A binder for this site on a Bacteroidales acetylxylan esterase had to solve two chemical problems at once. The surface, made mostly of loops, offered aromatic rings, a proline and glycines to cover, but scattered among them were lysines, arginines and an aspartate, whose charges are costly to bury without a partner. All structures and outcomes described here were computed, and none was measured in an experiment.

Target sequence: MNRLTKIIMGIACCTMLVGQVAAQAQDRKLPEALNPYFTPVSQQDSSPDEDGFIRRWLLLEPIPMPIKSNVVFTDSYLKEKFNTSYFPSPAAVLPKAGTTVRVGRNKLKWHALDSKLFNVKLFRFATSFNKPKYGVMFWAVTVIDSPEEMHDVRLAVGSNSASMWWLNGEEAVMLQGDRRMVKDDVVSKKFVLNKGRNILHGAVINGPGMSDFCIRLIDGQGNPIRNISINVK

Starting binder: FLAEMKRAMDEALAADEQEEEAAEESGDNSEESRRRRRRRRLARLRALNRRFGNRGTREEREFLRRFIRKEGQRD

The two are predicted to dock like this:
């Protein structure tokens, strides 16, 4: 290999490395305020935490939701808002980190983040990116890779405030009302988790106050499911 | 008005968060420490209500009332 060939290969390698760093830099240029609550997503798939909670998510920057005094998260209001289409169903087209969604005059970015806590601190996500956090709706998406088909699977969900969740595009559960987050507060109907890829997504509306959610899968006996891989790819 | 109120709400939440982080960092999770932090949180909420509770539209006042109720019931 002559010197010219070695220089060309070195330049291409540096160019590819710079390109790869630039692609990863979107996740690595996180605001310092985010650090107590989130880290960038690593290249390795994650697992549910020790208690089964899913901590790896694509999070959309918050969508403004004007608050009226006579709307206290009624079922009809929540269903209207959660069924509003801002982007293709995540089960059909998985969002990509760094891409944007236009909502009115707002360009809202998808972020790939690992939560340091079992509860995903949406309020801190919003404030760390200097985004509105009161009277907003958050969207969260993750991918579950299962080594086998699993039956009698349920989502066990807590949220502050109301939320709705879908597994593989099918509505699984809605957490109604202006509520605080409690682990396993509402449990979904039974699902079959596919061998291989499954898409879990949800939305959380926050009025005033803090916002977060926690979610895990449980089996037919109520035990957390941990033998799955989590990614955002 | 609404922007002023939301900023004051932000300040109240930031103060509460700072106290929680300080307590966690020092390992101070005694019942008395939690009661002191709760008392300070409630005082901030009462101050917020005094400043904004009789101002703005009905919707803005209700939004503040929901905030105060929810944050005041937090452990």

This 75-residue minibinder met the target through helices 1 and 3. In each round, a script made replacements in the incumbent, the best design so far, and the variant was compared with it.

Round 1 combined M9K and E21T in helix 1. Binder M9 had packed on target Y134, while E21 only grazed target Y37. The predicted effect was negative, and the variant could not be placed reliably. A charge beside the tyrosine ring may have been unwelcome, but the two replacements could not be judged separately.

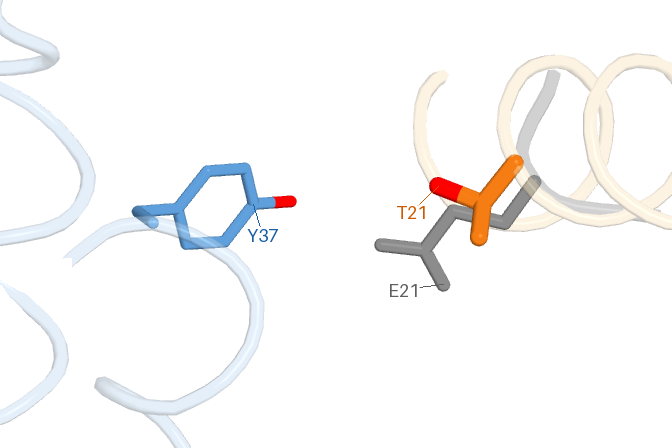
E21T is overlaid on the earlier pose near target Y37, with the old side chain gray, the new one orange and target residues blue. The close-ups each come from a single predicted structure, whose polar contacts are dashed; the discussion ignores those that don't recur across predictions.

Round 2 tried R66W in helix 3, where the arginine had formed a salt bridge with target D178 and rested on P208. The predicted effect was positive, making this the incumbent. Tryptophan hydrogen-bonded to D178 and packed against target I67, K68, S69, N70, F73, D178, G207 and P208. Binder E59 also gained a salt bridge to target K68, and F63 a contact with it. The indole probably suited the spot because it offers a broad face while still donating a hydrogen bond.

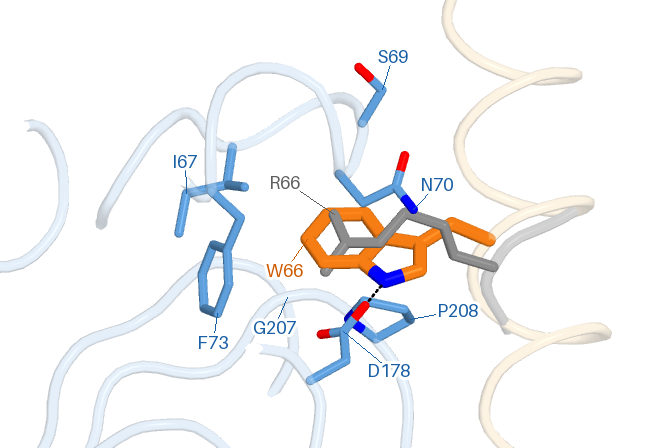
R66W is shown with target I67, S69, N70, F73, D178, G207 and P208.

Round 3 paired L13Q with K70H. Binder L13 had lain against target F123, Y134, G209 and M210, and K70 had hydrogen-bonded to target N160. A strongly negative effect was predicted, with no dependable binding geometry. Glutamine may have been too polar for that oily patch, or histidine too short to reach N160.

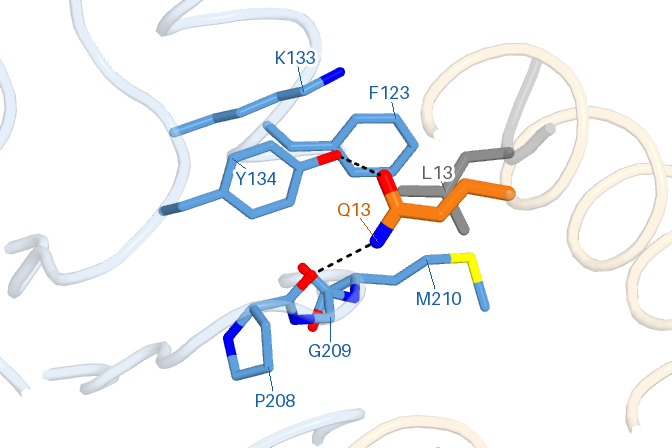
L13Q appears among target F123, Y134, G209 and M210.

Round 4 brought E59S and F63M into helix 3. The glutamate had made a salt bridge with target K68, and the phenylalanine had packed on target K68, Y134, G207 and P208. The predicted effect was negative and the placement uncertain. Losing either the charge pair or the ring could have been responsible.

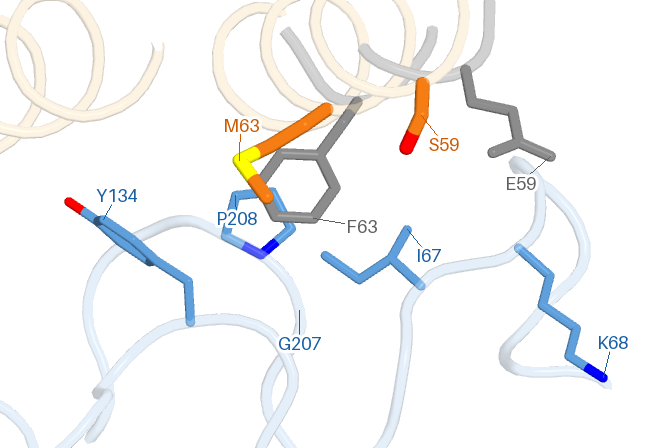
F63M and E59S are drawn with target K68, Y134, G207 and P208.

In round 5, M9R altered the methionine against target Y134, and R74A removed a binder loop arginine that touched target R180. The predicted effect was strongly negative, leaving no trustworthy model of the complex. A positive charge at position 9 would have sat near target K133, a possible liability, though R74A may have contributed.

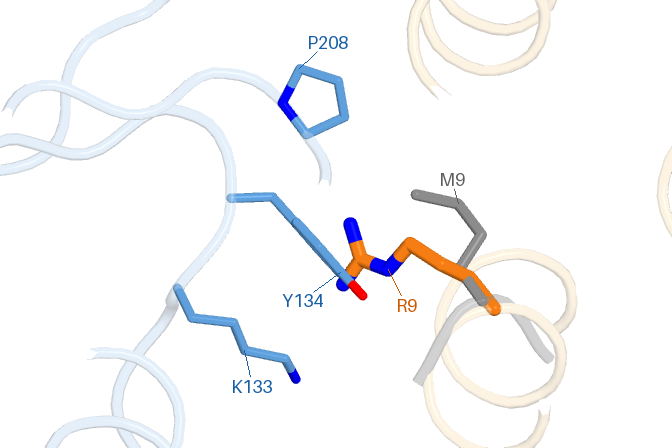
M9R is overlaid on the earlier pose beside target K133, Y134 and P208.

Round 6 joined E59S to F67W. Binder E59 had paired with target K68, and F67 had covered target P208 and G209. The pair had a large negative predicted effect and no reliable placement. Perhaps the bigger ring crowded the target backbone, but the missing glutamate clouded that reading.

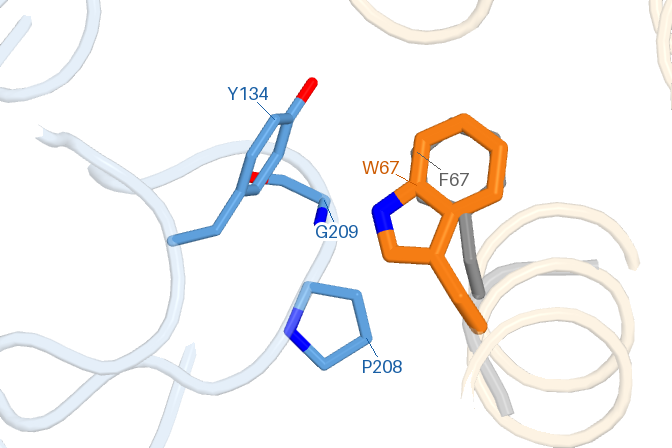
F67W is overlaid on the earlier pose with target Y134, P208 and G209.

Round 7 tested F63M alone, replacing the ring that lay against target K68, Y134, G207 and P208. Its predicted effect was strongly negative, and the binder's position was unresolved. Methionine is hydrophobic too, so a flat, rigid shape probably mattered here. This replacement could account for round 4, although the milder loss there remained unexplained.

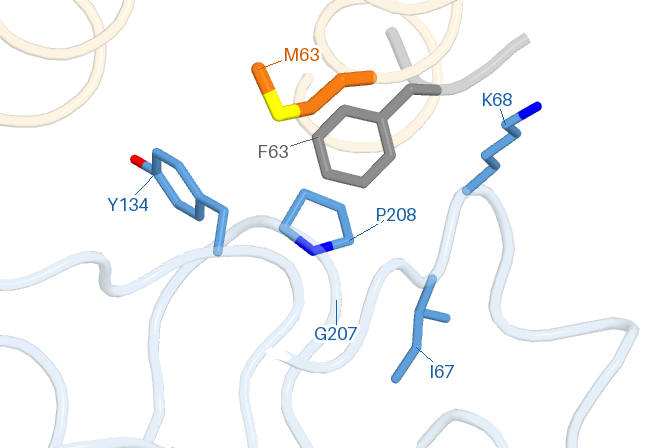
F63M sits among target I67, K68, Y134, G207 and P208.

Round 8 made E17V in helix 1. The glutamate had formed salt bridges with target K121 and R124 and touched Y37 and M210. The predicted effect was large and negative, with no credible docking arrangement. Valine likely left those basic residues without their partner, and it also favors helices less.

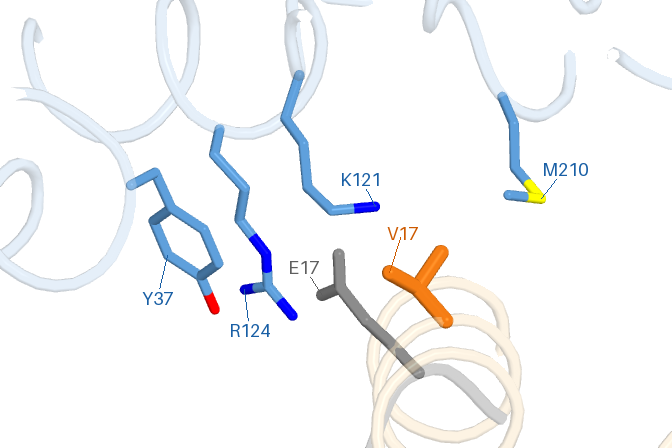
E17V is shown with target Y37, K121, R124 and M210.

Round 9 exchanged two binder rings through F63I and F67R. Both had rested on target P208, with F63 also touching K68, Y134 and G207, and F67 touching G209. Together they had a strongly negative predicted effect, and no clear pose emerged. Aromatic faces stack well on proline and exposed glycine backbone, which probably explains the loss without apportioning it.

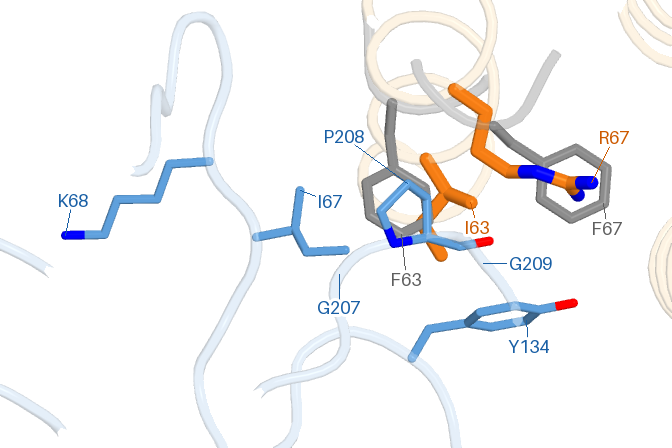
F63I and F67R appear with target Y134, G207, P208 and G209.

Round 10 combined M9E, at the contact with target Y134, and R69E, at a binder residue that merely brushed target N70. The predicted effect was strongly negative and the pose doubtful. Either charge at position 9 had now accompanied a loss, suggesting a need for nonpolar packing, though always alongside another replacement.

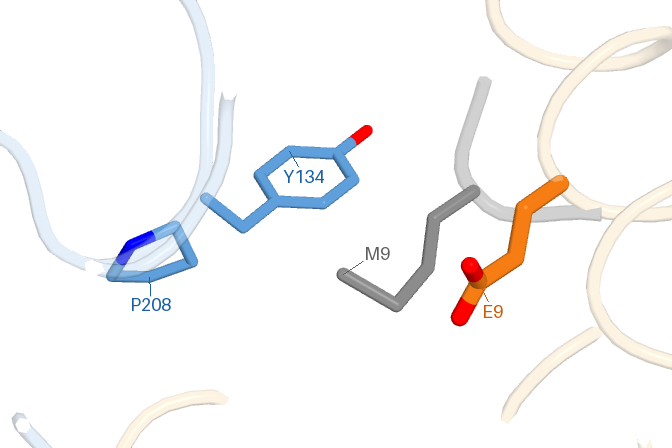
M9E is overlaid on the earlier pose near target Y134 and P208.

Round 11 tried W66L, replacing the tryptophan that hydrogen-bonded to target D178 and spanned the surface from I67 to P208. The effect was predicted to be negative. Leucine touched only P208, and binder E59 and F63 lost their contacts with target K68. Hydrophobicity alone apparently could not substitute for the indole's breadth and hydrogen bond.

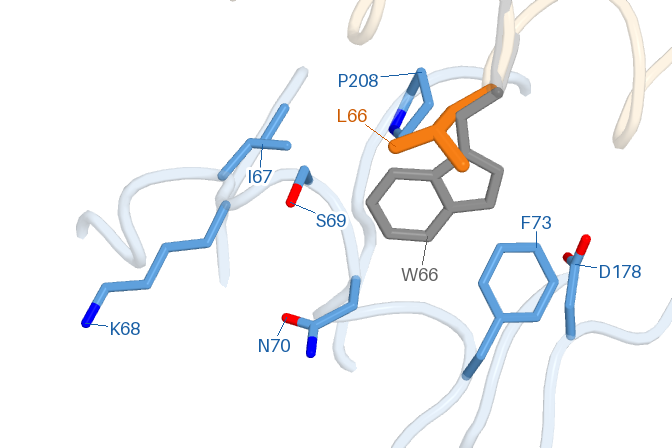
W66L is drawn with target I67, K68, F73, D178 and P208.

Round 12 introduced K6F in helix 1, where the lysine had packed on target Y134. The predicted effect was strongly positive, and the variant became the incumbent. Phenylalanine touched the same tyrosine, so contacts alone did not explain the gain. Ring-to-ring packing may have been better, and removing a positive charge near a basic surface may have helped.

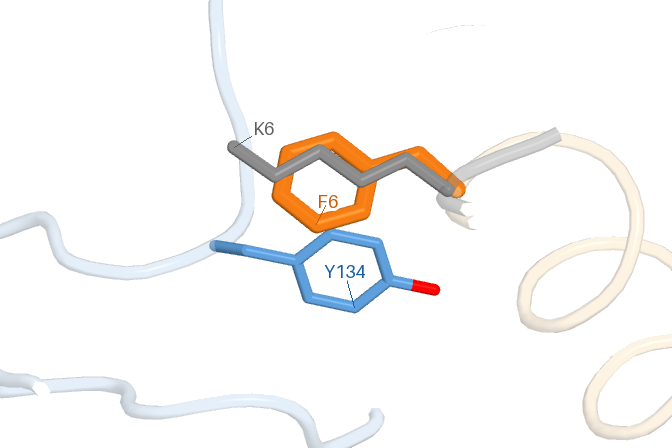
K6F is shown beside target Y134.

Round 13 enlarged that ring on target Y134 with F6W. This had a negative predicted effect. Tryptophan still touched Y134, and binder K70 even gained a backbone hydrogen bond with target R180. Nothing in those contacts accounted for the decline, although the larger ring may have fitted less neatly.

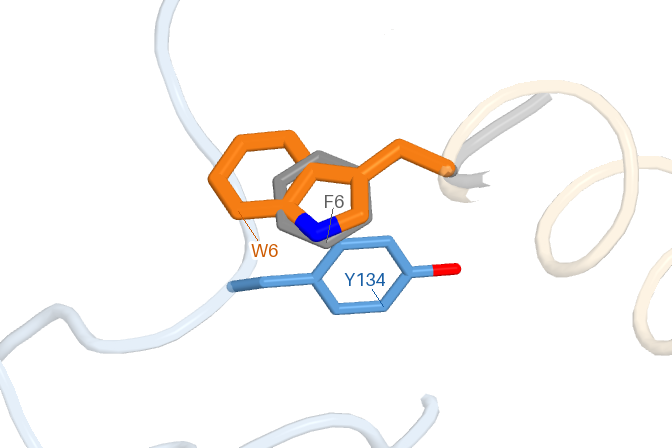
F6W is shown beside target Y134.

Round 14 made D10E. The binder's aspartate had formed a salt bridge with target K133 and hydrogen bonds with Y134, including a backbone one. The predicted effect was strongly negative, and the complex could not be modelled with confidence. Since the charge was unchanged, the extra methylene probably pushed the carboxylate out of a precise arrangement.

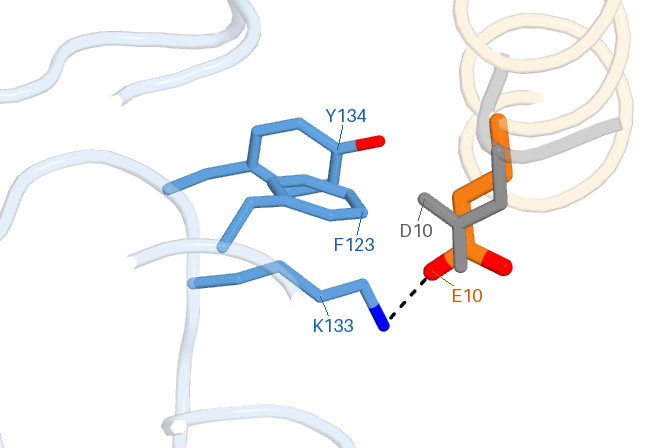
D10E appears with target F123, K133 and Y134.

Round 15 tested F63V, at the ring contacting target K68, Y134, G207 and P208. A large negative effect was predicted. Valine kept only P208, and a contact gained between binder F67 and target G209 did not compensate. Like methionine and isoleucine, valine lacked the flat ring that seemed necessary to span this surface.

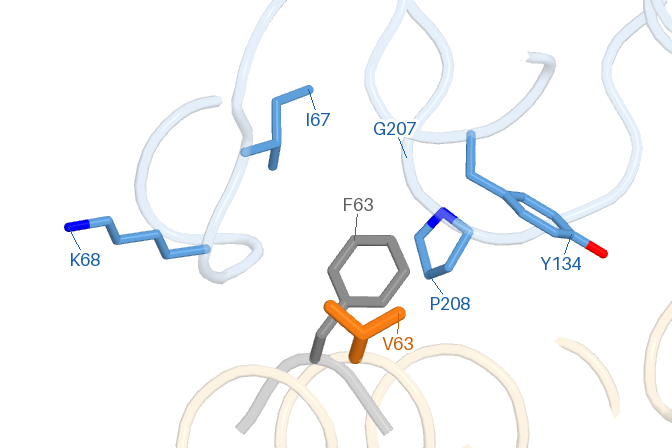
F63V sits among target I67, K68, Y134, G207 and P208.

Round 16 made K70N in helix 3. The lysine had hydrogen-bonded to target N160 and formed a salt bridge with target D178. Here the predicted effect was strongly negative. The asparagine only skimmed D178 and G209, and binder E17 lost its contact with target M210. Reach and positive charge were the likely requirements, consistent with the histidine variant in round 3.

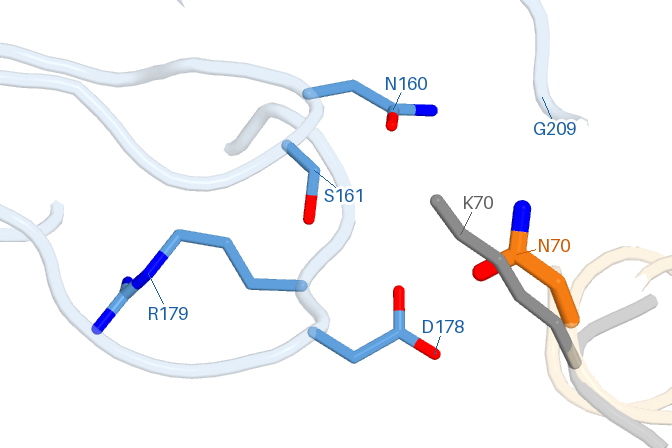
K70N is drawn with target N160, S161, D178, R179 and G209.

Round 17 paired L13I and E20D in helix 1. The leucine had packed on target F123, Y134 and M210, while the glutamate had no consistent partner. The predicted effect was positive, and both were carried into a new incumbent. Isoleucine kept those contacts and added G209, and binder D20 and D16 each formed a salt bridge with target R180. Binder E17 gained packing on target K121, and E24 on F118. Binder K70 lost its salt bridge to D178, while R74 no longer pressed its like charge against R180. Better charge pairing or snugger packing could have helped, but neither replacement was tested alone.

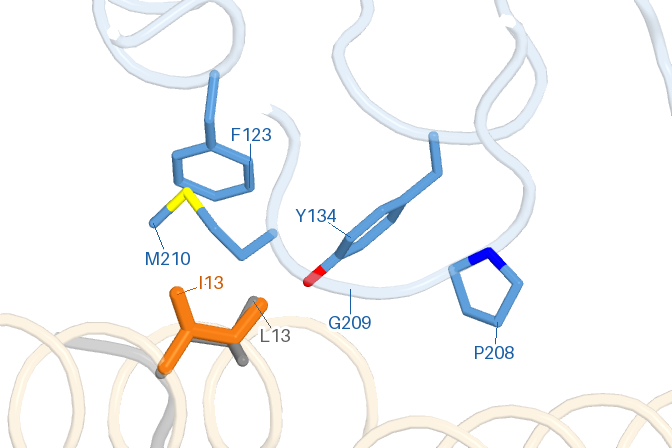
L13I appears among target F123, Y134, P208, G209 and M210.

That design was the best overall, carrying K6F, L13I, E20D and R66W. Its interface was confidently modelled, and its predicted binding was far better than the starting binder's.

Final binder: FLAEMFRAMDEAIAADEQEDEAAEESGDNSEESRRRRRRRRLARLRALNRRFGNRGTREEREFLRWFIRKEGQRD

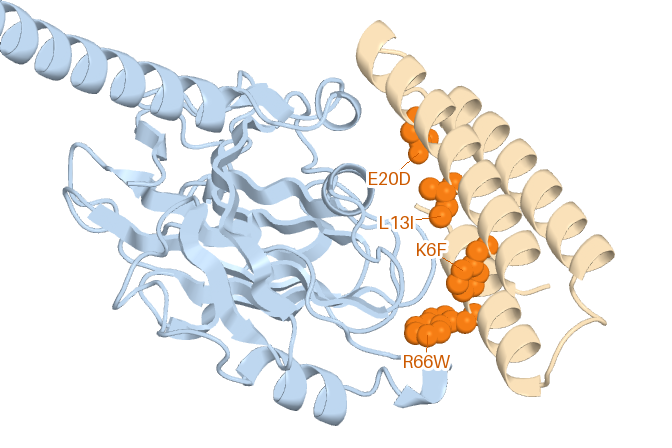
The final complex is shown with the target pale blue, the binder pale orange and side chains that differ from the start as orange spheres.

The predictions favored a nonpolar center with carefully placed charges around it. In binder helix 1, that meant phenylalanine at 6 and, less certainly, methionine at 9 against target Y134, with an aliphatic residue at 13 over target F123 and M210. In helix 3, it meant phenylalanine at 63 and probably 67 over the target's G207–G209 loop, and tryptophan at 66 for broad packing and a hydrogen bond to target D178.

Among polar positions, the predictions favored binder aspartate at 10 for target K133 and Y134, glutamate at 17 for target K121 and R124, and lysine at 70 reaching target N160, with acids facing target R180 as a plausible addition. They disfavored nonaromatic residues at 63 or 66, a larger ring at 6, a longer acid at 10, valine at 17, a short neutral residue at 70 and, on weaker evidence, charged or polar residues at 9 and 13.